# A minibinder for the ATP synthase epsilon chain

The target is the ATP synthase epsilon chain of an Oscillospiraceae bacterium, or possibly one domain of it. Its binding site spans strands bearing hydrophobic and polar side chains, the adjoining loops, and an arginine-rich helical stretch.

Target sequence: MSEFLFEIITPSKQFFKGQAEQVICQTTDGEMGILKGHGTMVATLTIGEIRIKTGGEWKNAYISGGFMEVRNDEVLVFSNCCEWPEEIDEAKAEESRRKAAELMLHEQNVREHRHNEITLARAMARLKVKKEYRNVR

The starting binder, 82 residues long: SEEEDRKEISQEELEELKAELLEGVLAGLKRARKNGIKVLMTEKQVKEFVKDFIDETEEENGPVTRKQRRQIRAFTKAIKTR

Folding the sequences together gives this model.
Amino acid sequence: MSEFLFEIITPSKQFFKGQAEQVICQTTDGEMGILKGHGTMVATLTIGEIRIKTGGEWKNAYISGGFMEVRNDEVLVFSNCCEWPEEIDEAKAEESRRKAAELMLHEQNVREHRHNEITLARAMARLKVKKEYRNVR
Amino acid sequence: SEEEDRKEISQEELEELKAELLEGVLAGLKRARKNGIKVLMTEKQVKEFVKDFIDETEEENGPVTRKQRRQIRAFTKAIKTR
């Protein structure tokens, strides 16, 4: 299987670095799959799940958005935050989801609405990643 | 040291970091466009991304530390020079 170098960096650590067969991520233009030989591009990733096929196995993780550069069969992602399913505190994510939903009922302006939407999206994505991990394990 | 790495940067240092990241990303996009590289984001989208990136990092990870600033600067340098 053809592989390319894939790396995810966050402000706190190198989250992943290794050979990947495929990466599936969410962009502002929709879901995108990256294989070896993908054309050179730069894109913004949105909040959601990132899936990495490496060593013949799929791994999923939460990603809070980021900047992606595909170049010379190397893919670099810089993200605010990434979490493996094992790192996700489901109870905290559920609390965040509930609080954000409640705050959206009392918003006073566009900035608060956007902030609450982002908070809700982060919580929902974390919960989805955690749920999918439990269903496979 | 790990103790120095955990120290929070000042508000002034935070604003400087935001400006550095914006300049780096815009420079990288300008070079990408000159070289015919497909860019799936507008300049406005980039500016919004950069403005929010540090704030969102603090929301996810707590106040920006010296270690985190070093990581962000390394990324900024990489996209400026790649």
């Amino acid at each position: 299987m053809s592989e390319f170098l894939f790396e995810i960096i966050t402000p706190s650590k190198q989250f992943f670095k290794g050979q990947a067969e495929q990466v599936i991520c969410q962009t502002t233009d929709g879901e995108m799959g990256i294989l070896k030989g993908h054309g050179t591009m730069v894109a913004t990733l949105t909040i959601g799940e990132i899936r990495i096929k490496t060593g013949g196995e799929w791994k999923n993780a939460y990603i809070s958005g980021g900047f992606m550069e595909v170049r010379n069969d190397e893919v670099l992602v810089f993200s605010n935050c990434c979490e493996w399913p094992e790192e996700i505190d489901e109870a905290k994510a559920e609390e965040s989801r509930r609080k954000a939903a409640e705050l959206m009922l009392h918003e006073q302006n566009v900035r608060e609405h956007r902030h609450n939407e982002i908070t809700l999206a982060r919580a929902m994505a974390r919960l989805k990643v955690k749920k999918e991990y439990r269903n496979v394990r | 040291s790990e103790e120095e790495d955990r120290k929070e940067i000042s508000q002034e240092e935070l604003e400087e970091l935001k400006a550095e990241l914006l300049e780096g990303v815009l420079a990288g996009l300008k070079r990408a466009r000159k070289n015919g590289i497909k860019v799936l984001m507008t300049e406005k989208q980039v500016k919004e991304f950069v403005k929010d990136f540090i704030d969102e990092t603090e929301e996810e990870n707590g106040p920006v530390t010296r270690k985190q600033r070093r990581q962000i600067r390394a990324f900024t340098k990489a996209i400026k020079t790649r």

Every structure and outcome here is a computed prediction, unconfirmed by experiment. Each round mutates the reference, meaning the best design so far. Target residues are identified as such, and all other residues belong to the binder.

## The strand face and the binder's loop

Does L29M/F75I push the predicted affinity up or down? In the starting design, L29 on helix 2 rests against target V42, and F75 on helix 4 lies against target F67, L76 and F78.

Neither direction, it seems, so the reference stays. M29 has no steady partner, while I75 touches target I9 and F78. Isoleucine may preserve enough hydrophobic contact in this setting.

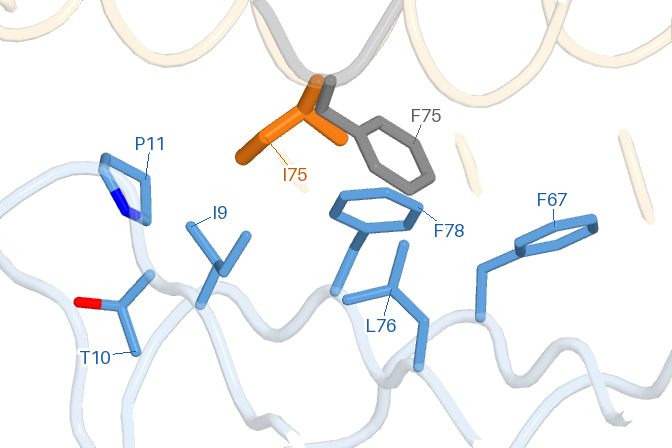
F75I with target I9, T10, P11, F67, L76 and F78, showing the old side chain in gray, the new one in orange and target residues in blue. Only one of the repeated predictions is pictured each time, with dashes for its possible hydrogen bonds; only those that persist from model to model count as bonds in the text.

How is F53H/F75V predicted to bind compared with the reference? F53 on helix 3 touches target P11, F78, S79 and N80, with a backbone hydrogen bond to the last, while F75 covers target F67, L76 and F78.

It is predicted to bind far more weakly and is dropped. The binder cannot be placed reliably, so its new contacts are unknown. Losing two phenyl rings around target F78 may remove too much packing, though neither mutation can be blamed alone.

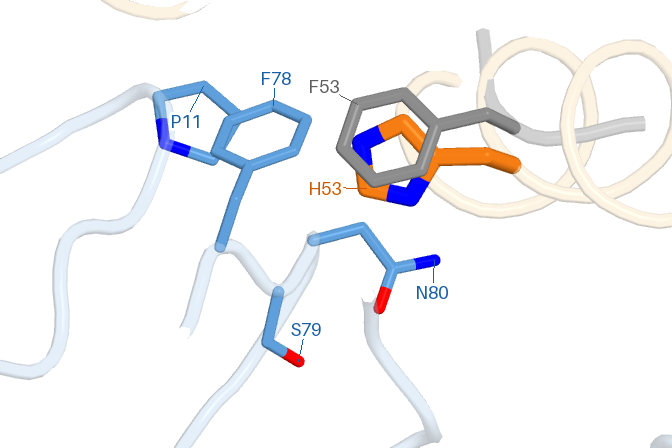
F53H with target P11, F78, S79 and N80.

Can I order M41D/R69K without worrying about losing predicted binding? M41, in the loop between helices 2 and 3, leans on target A43 and F67. R69 on helix 4 has no lasting target contact.

Yes, binding is predicted to improve greatly, and this variant becomes the reference. The binder shifts, and D41 sits against target A43 and T44, hydrogen bonding to the threonine's backbone and side chain. E56 gains hydrogen bonds to target S64 and N80 but loses its salt bridge to target R122. Since K69 also lacks a partner, D41 is the likelier contributor, although it is not tested alone.

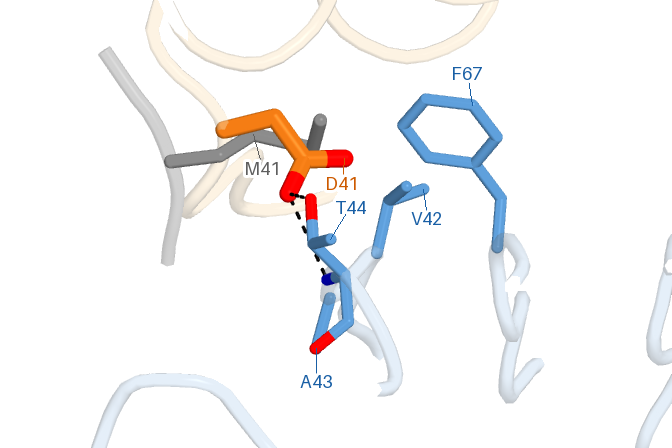
M41D with target V42, A43, T44 and F67.

Is the D41H variant modelled as a stronger binder than the reference? It replaces the aspartate that touches target A43 and hydrogen bonds to target T44.

No, the two are predicted to be about equivalent, and D41 stays. H41 still touches and hydrogen bonds to target T44, though the bond to its backbone is gone. This suggests that hydrogen bonding matters more here than negative charge.

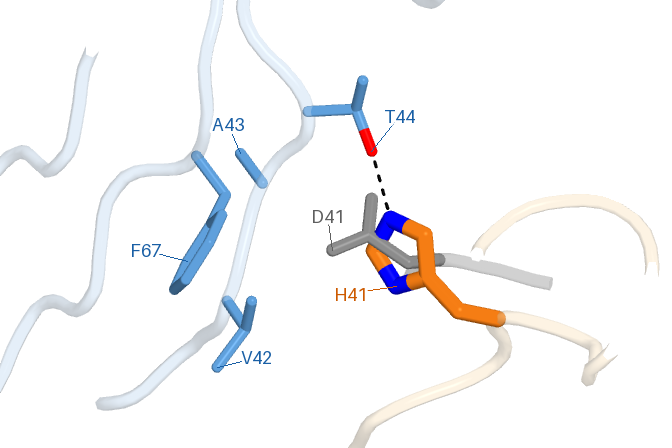
D41H with target V42, A43, T44 and F67.

Is it true that A78Y/I79L and the reference are predicted to bind about equally? On helix 4, A78 only grazes target F78, while I79 rests against it.

False; the variant is predicted to bind far worse and is set aside. Y78 reaches target L76 and F78, and L79 touches target F67 and F78. However, F75 loses target T10 and P11, and E56 loses its hydrogen bond to target N80. The added bulk may disturb the seating of helix 4.

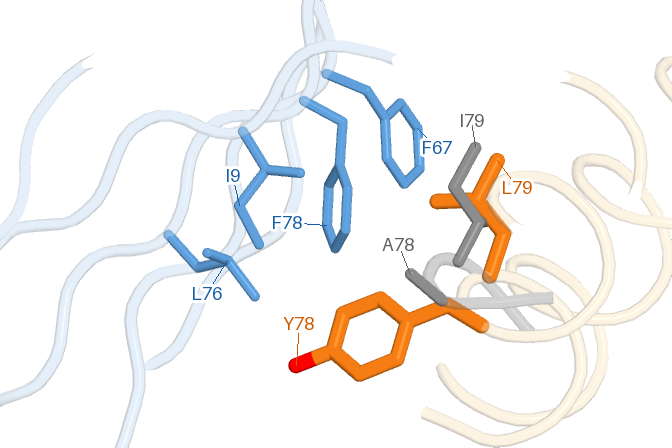
A78Y/I79L with target I9, F67, L76 and F78.

True or false: is F53A predicted to bind less tightly than the reference? F53 now touches target P11 and N80 and makes a backbone hydrogen bond to the latter.

True, it is predicted to bind less tightly, so F53 stays. Alanine keeps the backbone bond and the contact with target N80 but no longer reaches target P11. Aromatic rings often stack well on proline, and losing that contact may account for the drop.

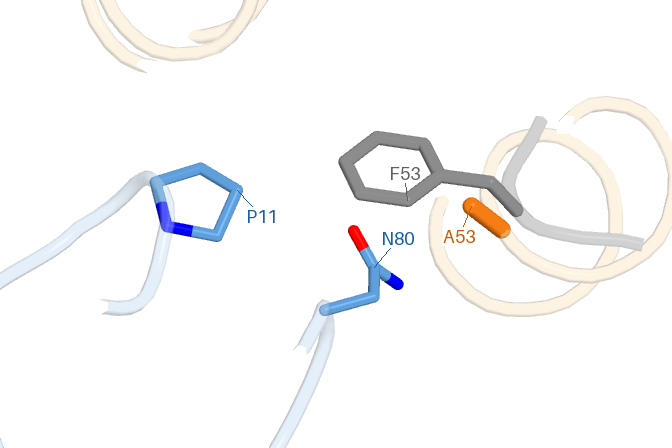
F53A with target P11 and N80.

## The flanking helices near target E69 and P11

Would you expect A32R to move the computed affinity up or down? A32 on helix 2 makes only glancing contact with target V42.

Up, by the prediction, and A32R joins the reference. Arginine lies against target V42 and E69 and forms a salt bridge with the glutamate, while L29 moves from target V42 to target F67. The long, positive side chain probably helps by reaching a charge that alanine leaves unused.

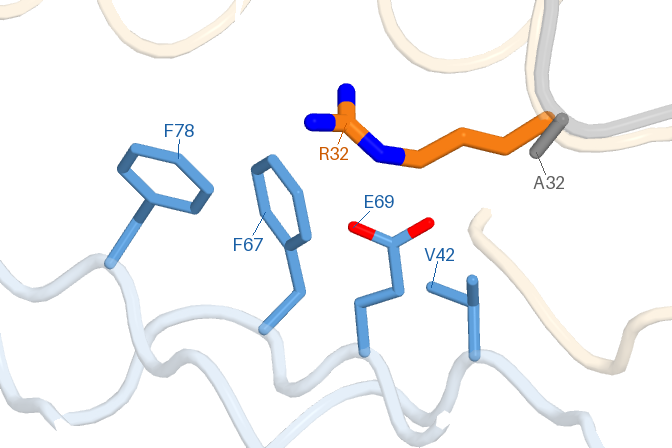
A32R with target V42, F67, E69 and F78.

How would you describe the modelled binding of Q71E next to the reference? Q71 on helix 4 sits against target P11 and S12.

It is predicted to bind much as the reference does, and Q71 is retained. E71 touches the same residues. Glutamate and glutamine have similar shapes, and this uncharged part of the target loop probably has little preference between them.

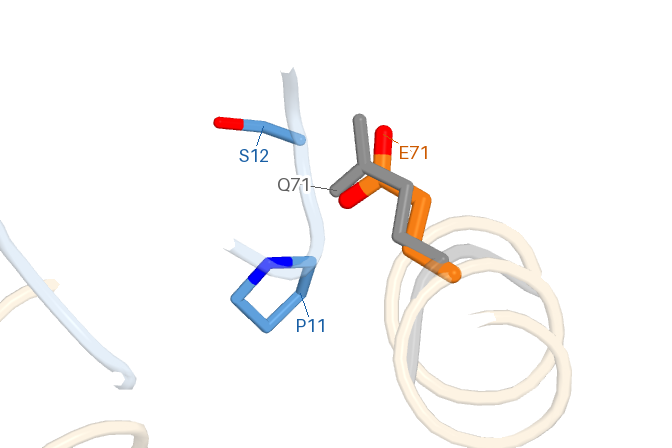
Q71E with target P11 and S12.

Could I order L29W/R32H and count on keeping the predicted binding? L29 touches target F67, while R32 touches target V42 and pairs with target E69.

No, predicted binding drops sharply, and the reference stands. The binder shifts, W29 finds no stable contact, and H32 keeps only target V42. Histidine is shorter than arginine and mostly neutral, so the lost salt bridge is a plausible cost. A poor fit for tryptophan could also contribute.

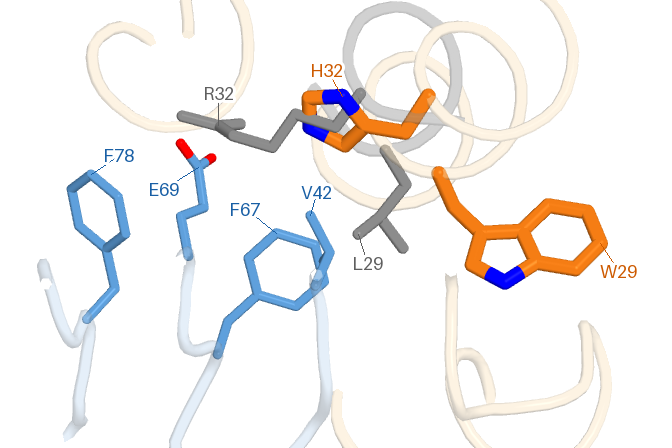
L29W/R32H with target V42, F67, E69 and F78.

## Helices 3 and 4 across the site

Is F49L/R82E expected to be a stronger binder than the reference? F49 on helix 3 lies over target G66, and the terminal R82 forms a salt bridge with target E7.

No, it is predicted to be weaker and is not kept. L49 touches target G66 and F67. E82 makes a salt bridge and a backbone hydrogen bond to target R71 and touches target L76 and F78. These contacts look reasonable and do not readily explain the decline, though L29 and I79 both lose target F67.

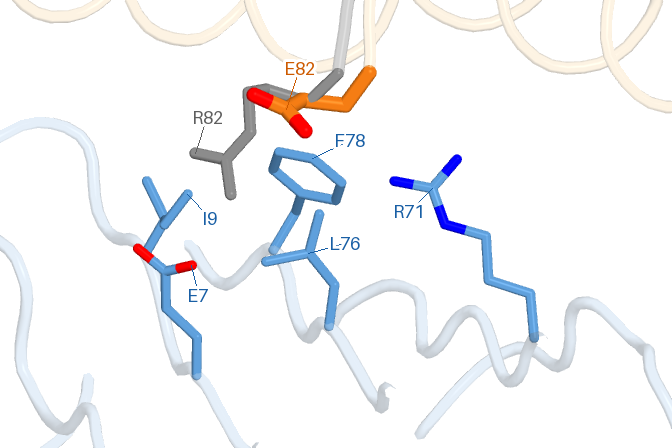
R82E with target E7, I9, R71, L76 and F78.

F49V/E60I and the reference are predicted to bind about equally: true or false? F49 covers target G66, and E60, further along helix 3, pairs with target R126.

False; modelled binding is worse, so both mutations are discarded. In a shifted arrangement, V49 touches target T44 and F67, and I60 exchanges the salt bridge for contact with target C81. Both variants that shrink F49 fare worse, hinting that a large ring suits the space over glycine, but each carries a second mutation.

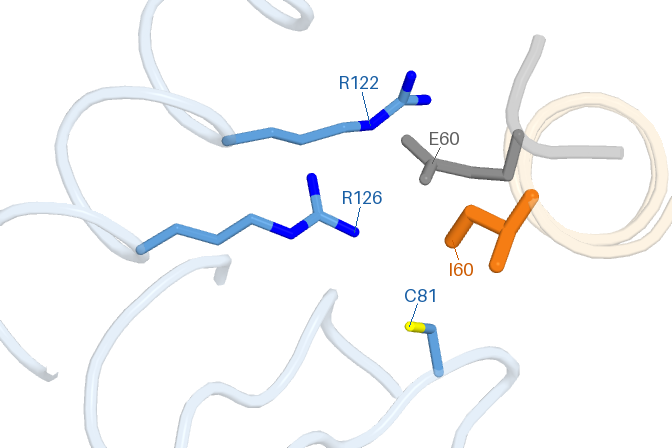
E60I with target C81, R122 and R126.

Is it true that E56R/F75E is predicted to bind less tightly than the reference? E56 hydrogen bonds to target S64 and N80 and lies against target R122. F75 now contacts target I9, T10, P11, F78 and S79.

False; predicted binding is roughly equal, and the reference is unchanged. R56 merely brushes target I47, N80, I118 and R122, and E75 keeps only target F78. The binder shifts, bringing L29, I37 and K38 against target V42, T40 and M41, respectively. That may compensate, but the contacts do not fully explain the tolerance.

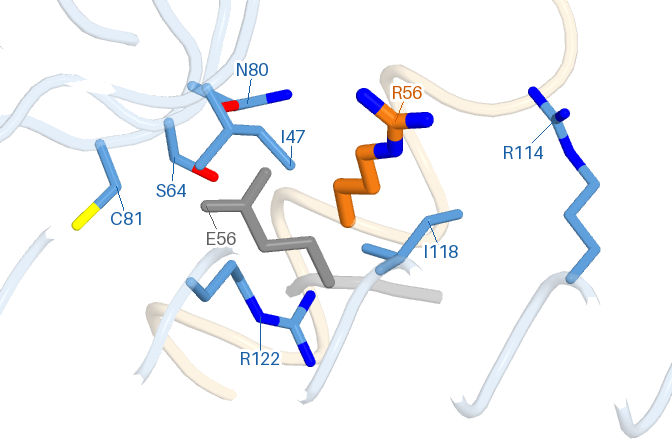
E56R with target I47, S64, N80, C81, R114, I118 and R122.

Which way do you think L29F/Q71F moves the computed affinity? L29 rests on target F67, and Q71 on target P11 and S12.

Down, by a large predicted margin, so the pair is dropped. F29 touches target V42 and F67, and F71 spreads over target I9, T10, P11 and F78. As the binder shifts, F75 loses target I9 and E56 loses its hydrogen bond to target N80. The new rings may gain their contacts at the expense of existing ones.

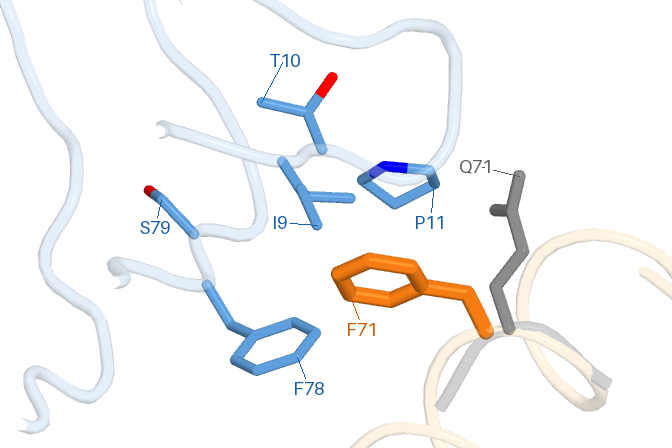
Q71F with target I9, T10, P11, F78 and S79, with the old binder superimposed on the new pose.

How is F75L expected to bind relative to the reference? This round changes only the ring that spans target I9, T10, P11, F78 and S79.

It is predicted to bind far more weakly, and F75 stays. Leucine retains just target P11 and F78, so reduced coverage may be the cost here. That cannot be a general rule, because isoleucine and glutamate are tolerated in earlier rounds. The effect seems to depend on accompanying mutations and on how the binder sits.

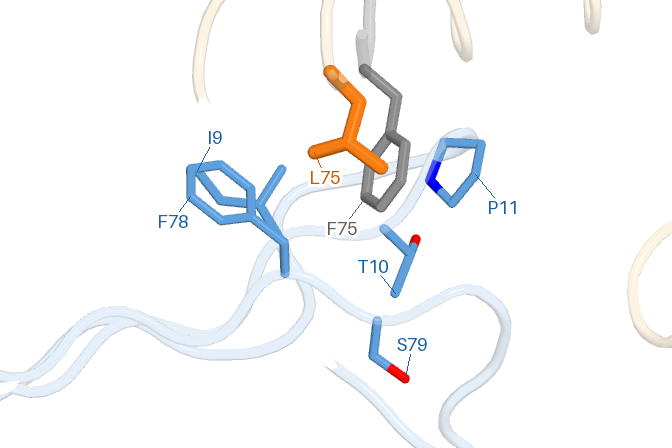
F75L with target I9, T10, P11, F78 and S79.

Can I order F53N with no fear of weaker predicted binding? In the current reference, F53 lies against target N80 and makes a backbone hydrogen bond to it.

No, binding is expected to drop, and F53 is kept. N53 also touches and hydrogen bonds to target N80, but the binder shifts and E56 no longer packs against that residue. Together with F53A, this suggests that the ring helps seat helix 3 in a way that a hydrogen bond alone cannot.

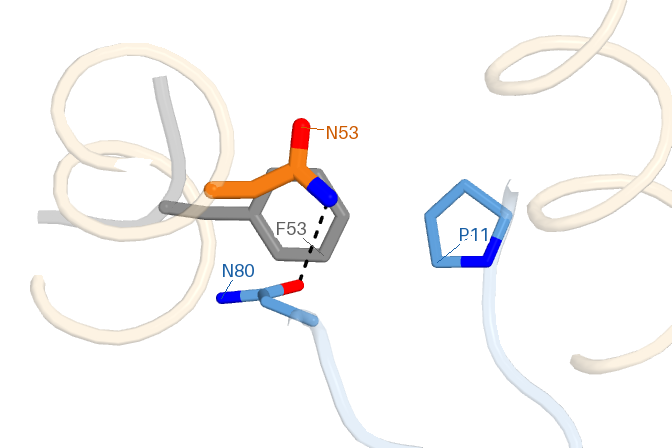
F53N with target P11 and N80.

## The polar edges of the interface

Is N35E/E60M modelled as a stronger binder than the reference? N35 on helix 2 touches target T40, and E60 forms a salt bridge with target R126.

Yes, it is predicted to be stronger and becomes the reference. E35 forms a salt bridge with target R71, while M60 gives up its predecessor's charge pair to rest on target C81. L40 also gains a backbone-to-backbone hydrogen bond with target V42. The new acid may offset repulsion between R31 and target R71, and flexible methionine may fit better than the branched isoleucine tried earlier. Neither mutation is tested alone.

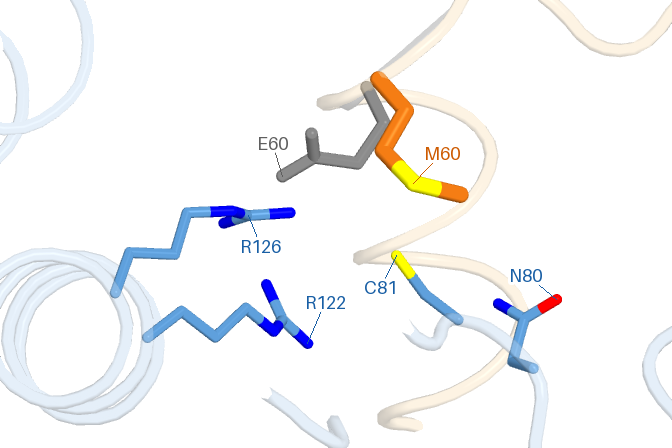
E60M with target N80, C81, R122 and R126.

Would it be true to claim that Q71E/K80R and the reference are expected to bind about equally? Q71 touches target P11 and S12, while K80 on helix 4 has no consistent partner.

True, they are predicted to be about equal, and the reference holds. E71 keeps the same neighbors, and R80 makes no steady contact either. This agrees with Q71E alone and suggests that swapping one positive residue for another at position 80 matters little.

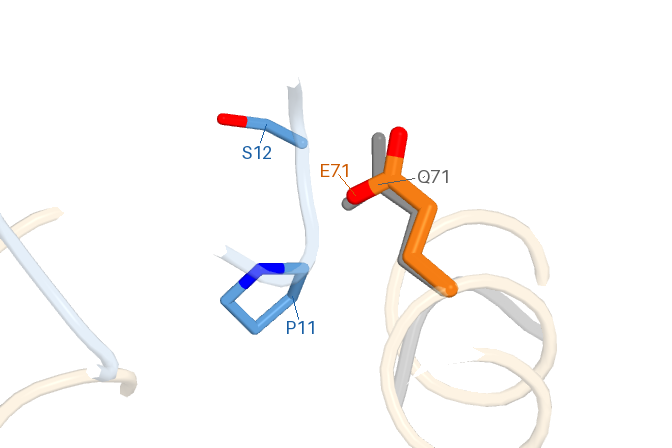
Q71E with target P11 and S12.

True or false: is R32Y/E59Y predicted to be a looser binder than the reference? R32 pairs with target E69. E59 on helix 3 hydrogen bonds to target T119 and forms a salt bridge with target R122.

True, it is predicted to bind far less tightly and is not carried forward. Y32 touches target V42 and hydrogen bonds to target E69. Y59 lies against target K92 and R126, with a backbone hydrogen bond to the lysine. Neutral tyrosines probably fail to make up for the lost salt bridges, though each mutation's share is unknown.

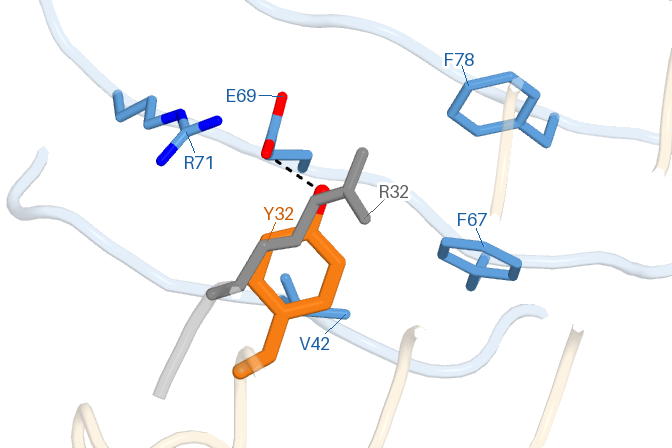
R32Y with target V42, F67, E69, R71 and F78.

In your view, does E48T/E56F raise or lower the modelled affinity? E48 on helix 3 forms a salt bridge with target R114, while E56 hydrogen bonds to target S64 and N80 and touches target R122.

It lowers the predicted affinity, and the reference stays. T48 scarcely reaches target R114. F56 lies against target S64, N80, C81 and R122 without hydrogen bonding, and D55 loses its bonds to target H115 and R122. The likely cost is a thinner polar network along helix 3, although the tolerated E56R/F75E variant cautions against blaming position 56 alone.

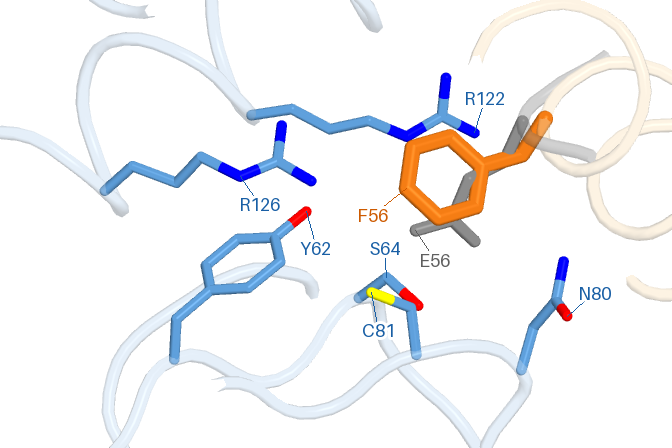
E56F with target Y62, S64, N80, C81, R122 and R126.

## The whole interface

The best design carries A32R/N35E/M41D/E60M/R69K. It is predicted to bind far better than the starting design, and its interface is modelled with confidence.

Final sequence: SEEEDRKEISQEELEELKAELLEGVLAGLKRRRKEGIKVLDTEKQVKEFVKDFIDETEEMNGPVTRKQKRQIRAFTKAIKTR

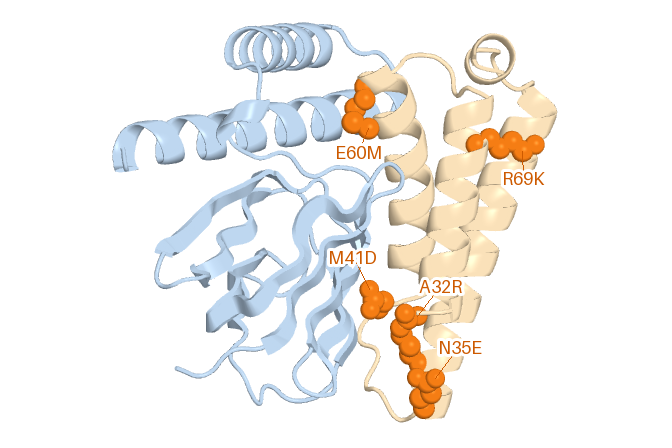
The final complex, with the target in pale blue, the binder in pale orange and side chains that differ from the start as orange spheres.

At the center of the site, the predictions favor phenylalanine at position 53, by target P11 and N80, and at position 75, by target I9, P11 and F78. Single mutations support both, although position 75 tolerates some paired changes. F49 over target G66 has less direct support. In the binder's loop, where K38 and L40 make backbone bonds to target V42, position 41 appears to want a hydrogen-bonding partner for target T44, either aspartate or histidine.

Around that center, the favored designs match the target's charges, with arginine at 32 for target E69, glutamate at 35 for target R71, and acids at 48, 55 and 59 for target R114 and R122. Of these, only the arginine is tested alone. E56 supplies hydrogen bonds to target S64 and N80, and M60 covers target C81. Position 71 accepts glutamine or glutamate.

The predictions argue against shrinking the central phenylalanines, trading the charge pairs at 32, 48 and 59 for neutral side chains, or adding large aromatic rings at 29, 71 or 78, though the last two warnings rest on paired mutations. They favor keeping the existing hydrophobic center and surrounding it with well-matched polar partners.